Researcher: The target is a bacterial exonuclease domain-containing protein: MPIIIVWDTEYTTWDGAMARGWSGEGEYRELVQLAAQKLDLSSGEILDVMDIFVRPVRNPELSDCFKDLTAITQEQVDKQGLSFAEAYQQFKEFAGDTPCFSYGMDCVILQEGCVLNDMVYDLRCPFLDATVFIKNAGIDVRQYTSGTVSKAFDIDLPGHVHNAMHDVDSLTQALCALHKKLPVKVA

The starting design is a 66-residue minibinder: QKLTFEEMIEASVELFKELMEKVDEEIEKAKEEEGSEDIENIRIRALEPLSTEFNERIFEELRESQ

Predicted structure:
Amino acid sequence: MPIIIVWDTEYTTWDGAMARGWSGEGEYRELVQLAAQKLDLSSGEILDVMDIFVRPVRNPELSDCFKDLTAITQEQVDKQGLSFAEAYQQFKEFAGDTPCFSYGMDCVILQEGCVLNDMVYDLRCPFLDATVFIKNAGIDVRQYTSGTVSKAFDIDLPGHVHNAMHDVDSLTQALCALHKKLPVKVA
Amino acid sequence: QKLTFEEMIEASVELFKELMEKVDEEIEKAKEEEGSEDIENIRIRALEPLSTEFNERIFEELRESQ
Repeated sequence: MPIIIVWDTEYTTWDGAMARGWSGEGEYRELVQLAAQKLDLSSGEILDVMDIFVRPVRNPELSDCFKDLTAITQEQVDKQGLSFAEAYQQFKEFAGDTPCFSYGMDCVILQEGCVLNDMVYDLRCPFLDATVFIKNAGIDVRQYTSGTVSKAFDIDLPGHVHNAMHDVDSLTQALCALHKKLPVKVA
Repeated sequence: QKLTFEEMIEASVELFKELMEKVDEEIEKAKEEEGSEDIENIRIRALEPLSTEFNERIFEELRESQ
């Protein structure tokens, strides 16, 4: 009976940053929100959740691009944000040795955060790329993001795409549907 | 023969463990050769190919299971 984690990150960005690979002056991918669900794949039951804000250090003032994309406010981060070190430790304790699925390899954000904060990256939980599994089911993963992929299984979710917990729930629904071998919507 | 989703997870976890052992070996080798001054850069370098290789191996195993 596999227990898995589904997780997602929101991180600082600017207009055109993805196309530049964050190569602009002072552009870093700094963690701002980390959300995770721990679940029993056999039952679909959510066993534990984590949803935290994190204060970026190199770019503490969030860009308009990031705020428009995520709907995260400066006030939320200023009042509720943990340090990267606190967030990293909380995720490490939450994850333990449990396999962690993300849409792509979000562990790179944690690795980069460790570099920026002079920390050793020491996470040992398995990090799995859910897009590989979803692609194997015949879905063109390029058509979706973590926040929209539940639609490939005809599941629509309320809430804001690019909010990390919304996006976790979308990916969780997709993986649970894959586990049940539900029909895939053909384009 | 087709693997179940649970079996694919198990295979992926085992592959991940194998790749992380290789990362550990590269880090230990670098420590013996260079000391600890460049651990951060060594870890980044070792993890970058690991992620690419991991994705490629998982995809191949999934295709072979169909």

How does it sit?

Modeller: It lays two helices against the target. On the first, F5 nestles among target L41, F133, L175, L178 and H179, while I9, V13 and F16 extend the nonpolar face. The second runs from target V115 and Y121 to V132 and N136. All structures and binding effects here are computed, not measured.

Researcher: What does K2P do? Binder K2 is in a loop, with no steady target contact.

Modeller: Predicted binding is about the same. Proline makes no lasting contact either, which probably explains it. The starting design remains the reference, the best so far, on which each trial builds.

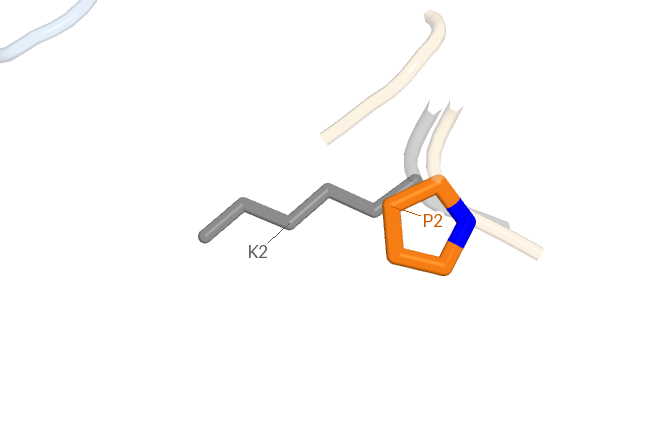
K2P is shown with the old side chain gray and the new one orange; target residues, blue in close-ups, are too distant to appear. In every panel, a dashed line is a polar contact in that particular model; the text goes by what most predictions agree on, which may be fewer bonds.

Researcher: And E6A, S12R and R43H? E6 touches target P2 and hydrogen-bonds to H179, S12 meets target L128, and R43 rests on target Y121.

Modeller: The predicted effect is negative. H43 hydrogen-bonds to the Y121 backbone and R12 still meets L128, but A6 only grazes H179. Nonpolar contacts with target V115, F127 and V132 are lost elsewhere and may matter, though no substitution can be singled out.

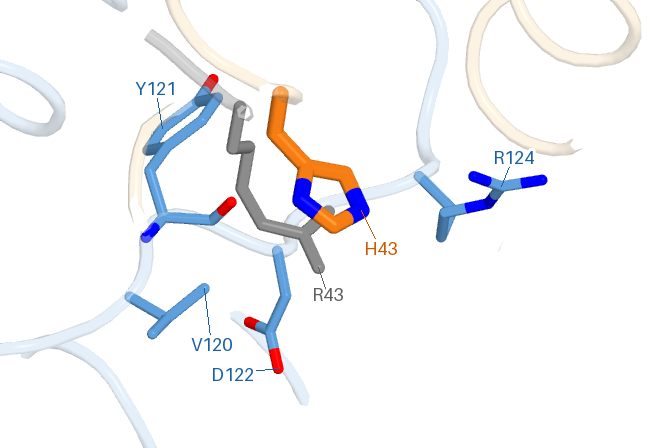
R43H is shown with target V120, Y121, D122 and R124, the old binder overlaid on the new pose.

Researcher: In the first helix, M20 lies against target R124. What about M20Q?

Modeller: Predicted binding hardly changes. Glutamine just brushes target L123 and R124, while the second helix gains contacts with target E112 and V115, perhaps compensating.

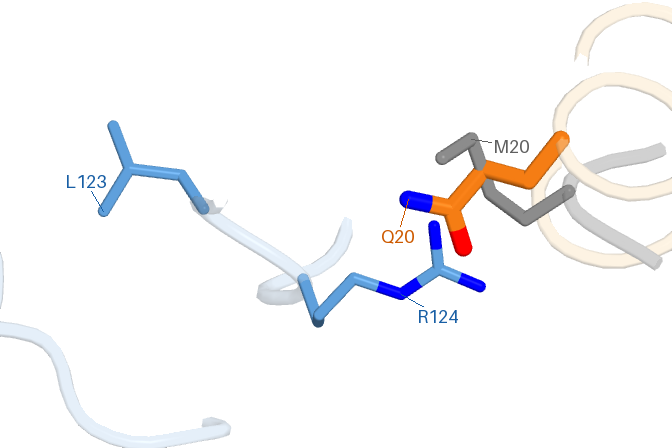
M20Q is shown beside target L123 and R124.

Researcher: What of F5D, N55H and I58A? F5 fills its pocket, and N55 and I58 both touch target V132.

Modeller: Together they are predicted to weaken binding. D5 hydrogen-bonds to target H179 but loses the rest of the pocket. H55 touches target L128 and V132, while A58 disengages. Putting a charge at a greasy site is a plausible cost, as is shortening residue 58.

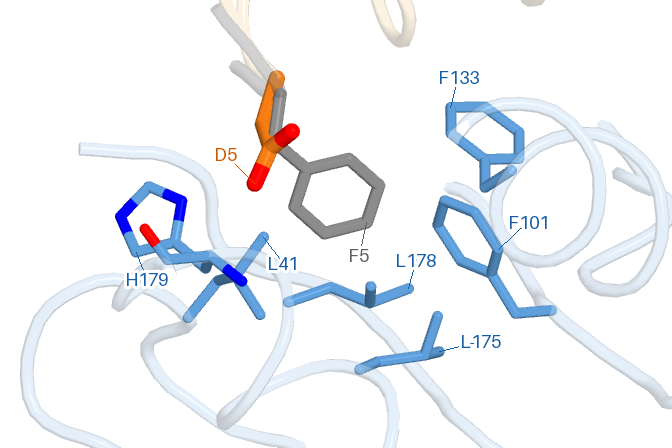
F5D is shown with target L41, F101, F133, L175, L178 and H179.

Researcher: How about E26A with Q66R? E26 has no steady partner, and terminal Q66 hydrogen-bonds to target N136.

Modeller: The predicted effect is neutral. A26 stays off the target and R66 only skims N136, suggesting that the terminal hydrogen bond contributes little.

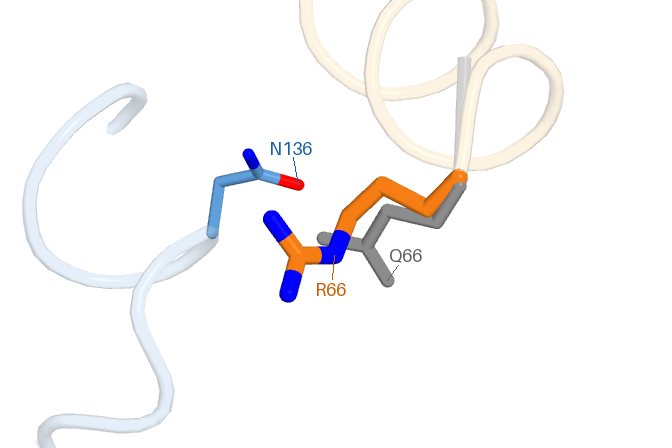
Q66R is shown near target N136.

Researcher: And I9W, F16W and F59I? I9 touches target F101, F16 covers target C125, P126 and F127, and F59 leans on target K135.

Modeller: This trial is predicted to diminish binding. W9 spreads over target P2, I4, P99 and F101, W16 trades F127 for R124, and I59 scarcely reaches V132. Binder E6 also loses its hydrogen bond. The tryptophans may be too bulky, but their effect is inseparable from the loss of the ring at 59.

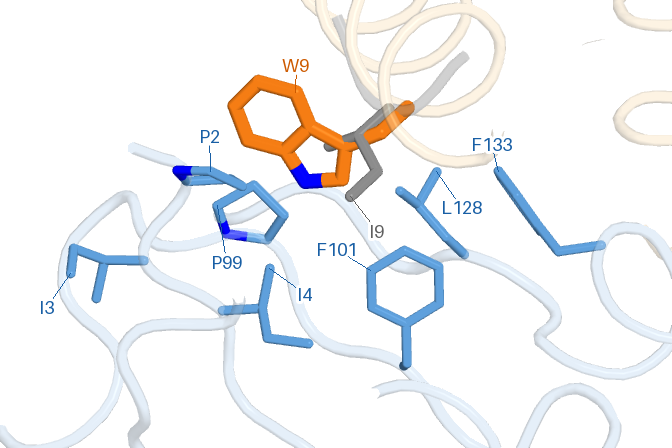
I9W is shown with target residues including P2, I4, P99 and F101.

Researcher: What happens with F5N, E6Q and M20D? These replace the pocket phenylalanine, its neighbor on target P2 and H179, and the methionine on target R124.

Modeller: Predicted binding is far weaker. No reliable pose emerges, so the new contacts are unknown. A polar residue at position 5 is again a suspect, though the other substitutions could contribute.

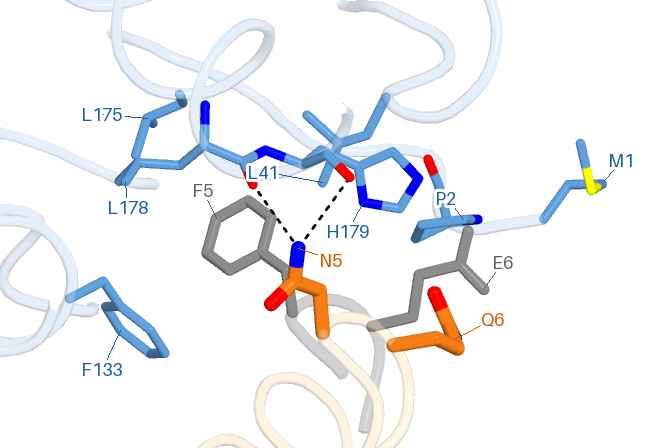
F5N and E6Q are shown with target residues including P2, L41, F133 and H179.

Researcher: Binder V13 sits against target P99 and P126. What does V13F do?

Modeller: It is predicted to weaken binding. F13 keeps both prolines and adds target M1, but binder N55 and I58 leave target V132. The larger ring may disturb how the other helix settles.

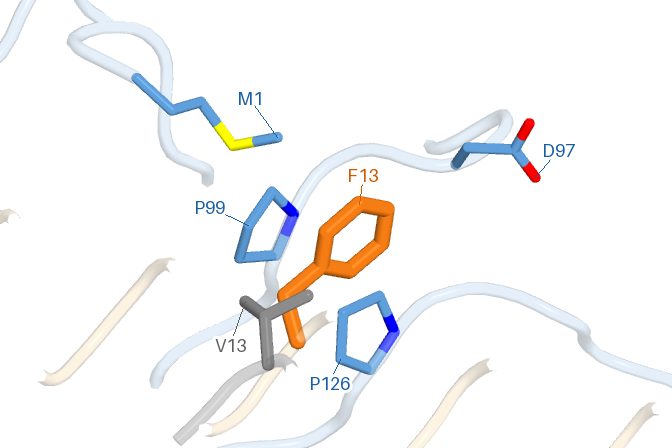
V13F is shown with target M1, D97, P99 and P126.

Researcher: And E6D with I58L? E6 contacts target P2 and H179, and I58 contacts target V132.

Modeller: Predicted binding holds level. L58 keeps V132, while the shorter D6 only brushes target M1 and H179. The hydrogen bond from position 6 therefore looks dispensable.

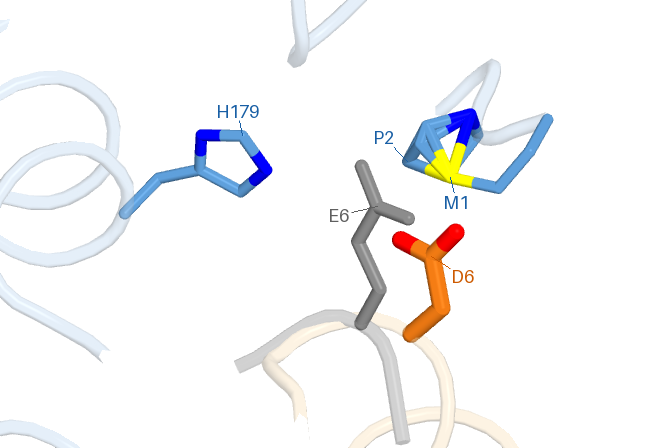
E6D is shown beside target M1, P2 and H179.

Researcher: What about Q66L, replacing the glutamine bonded to target N136?

Modeller: There is little predicted effect. L66 finds no steady partner. Several second-helix contacts lapse, while binder T52 gains a hydrogen bond to target D129 that may offset them.

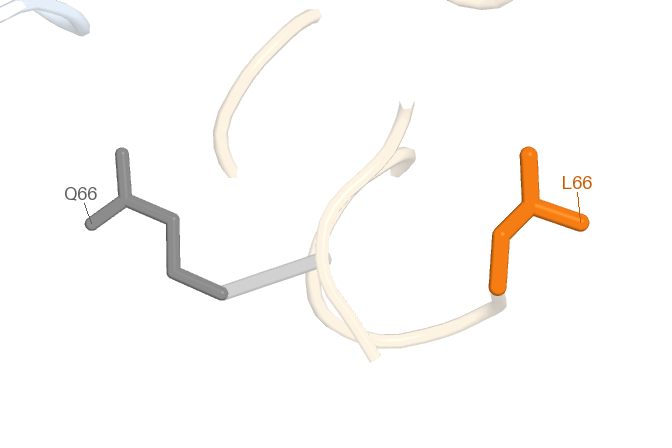
Q66L is shown with the old binder overlaid on the new pose and no target residue near enough to draw.

Researcher: How do F5L, E40V and L47P fare? F5 occupies the pocket, E40 grazes target V115, and L47 touches target Q111 and Y121.

Modeller: Predicted binding is essentially unchanged, so the starting design is still the reference. The pose shifts, with V40 skimming target M119 and V120 and P47 retaining Y121, although proline tends to disrupt helices. L5 keeps much of the pocket, suggesting that nonpolar character matters more there than aromaticity.

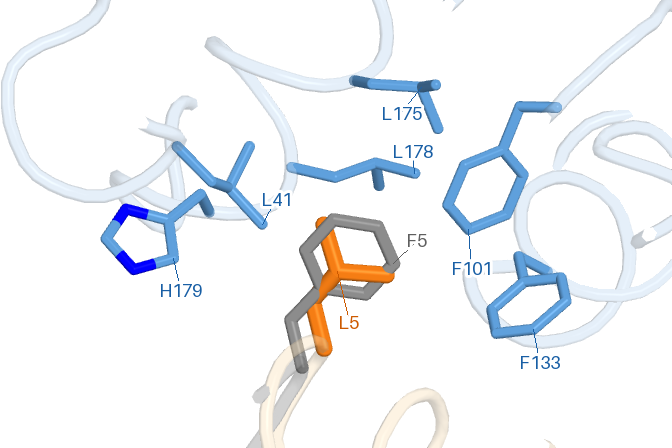
F5L is shown among target L41, F101, F133, L175, L178 and H179.

Researcher: And M20L, E40R and I58V? M20 meets target R124, E40 barely reaches target V115, and I58 rests on target V132.

Modeller: This combination is predicted to strengthen binding and becomes the reference. L20 and V58 keep their partners. R40 forms a salt bridge with target D118, hydrogen-bonds to its backbone and lies along M119 and V120. Reversing the charge near an acidic residue plausibly helps, but the trial does not isolate it.

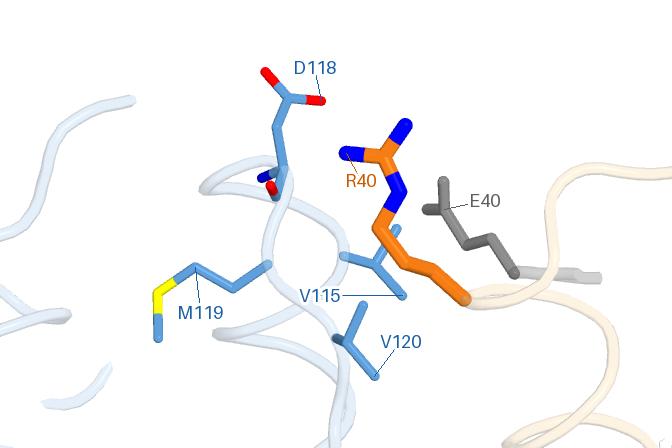
E40R is shown with target V115, D118, M119 and V120.

Researcher: S51, in the second helix, has no steady target contact. What does S51T do?

Modeller: It is predicted to boost binding, and it joins the reference. T51 touches target M105, and binder N55 gains a hydrogen bond to target D129. Threonine's extra methyl group probably gives the methionine a nonpolar surface that serine lacks.

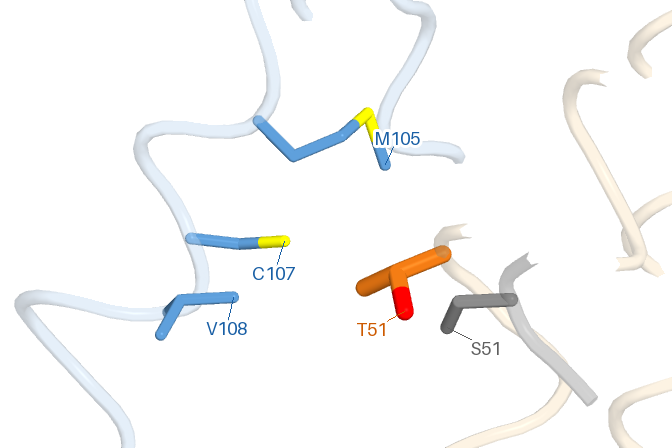
S51T is shown beside target M105, C107 and V108.

Researcher: What about F16H with E48T? F16 lies over the target stretch from C125 to F127, while E48 has no steady partner.

Modeller: Predicted binding is weaker, so neither is kept. H16 hydrogen-bonds to the target R124 backbone and T48 to target Q111, but the F127 contact and the bond from binder N55 to target D129 disappear. New hydrogen bonds must compete with water and may not repay lost nonpolar packing.

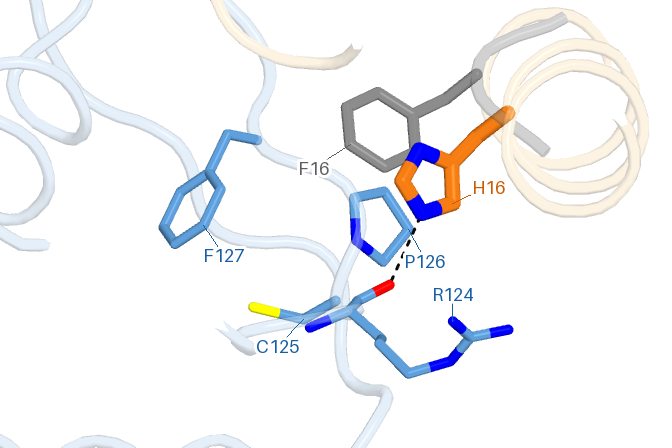
F16H is shown with target R124, C125, P126 and F127.

Researcher: And E6D with V13E? E6 touches target P2 and bonds to H179, and V13 meets target P99 and P126.

Modeller: The predicted effect is positive, and both enter the reference. D6 keeps P2 and E13 keeps P126. Binder F5 gains target F101, and I9 gains P99 and F133, although binder L20 and D24 lose target R124. E6D was in a neutral pair earlier, which hints at V13E without isolating it. The helix may seat better, but the new side chains' own contacts do not explain the gain.

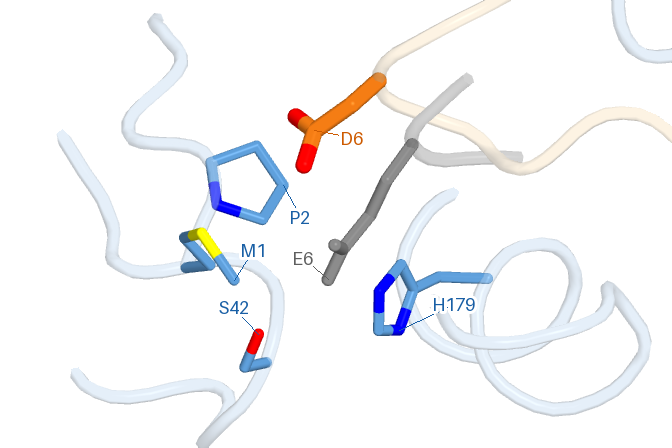
E6D is shown with target M1, P2, S42 and H179.

Researcher: Which design comes out best overall?

Modeller: The one carrying E6D, V13E, M20L, E40R, S51T and I58V: QKLTFDEMIEASEELFKELLEKVDEEIEKAKEEEGSEDIRNIRIRALEPLTTEFNERVFEELRESQ

Its predicted binding is far stronger than the starting design's, and its interface is modelled with confidence. Here binder R40 contacts target W22 and S23 instead of D118, and binder R43 forms a salt bridge with target E112, so the D118 pairing is an uncertain explanation for the earlier gain.

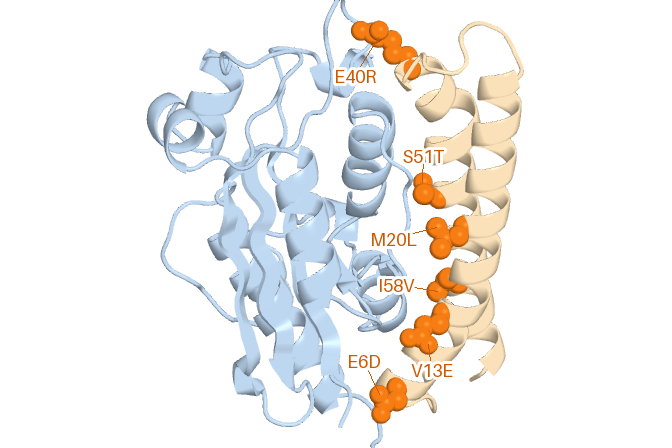
The final complex is shown with the target pale blue, the binder pale orange and the substituted side chains as orange spheres.

Researcher: What does this target want from a binder?

Modeller: The predictions favor a nonpolar anchor at binder position 5, phenylalanine or perhaps leucine, in the target pocket around L41, F133 and L178. Binder I9 and F16 continue that face toward target F101 and P126. On the second helix, they favor threonine at 51 against target M105, the clearest single gain, with N55 bonding to target D129 and a branched nonpolar residue at 58 on target V132. Glutamate at 13 and arginine at 40 are supported only in combinations, while positions 2 and 66 look permissive.

They disfavor phenylalanine at 13. With less certainty, because those substitutions come in groups, they also argue against polar residues at 5, histidine at 16, tryptophans at 9 and 16, and alanine at 58.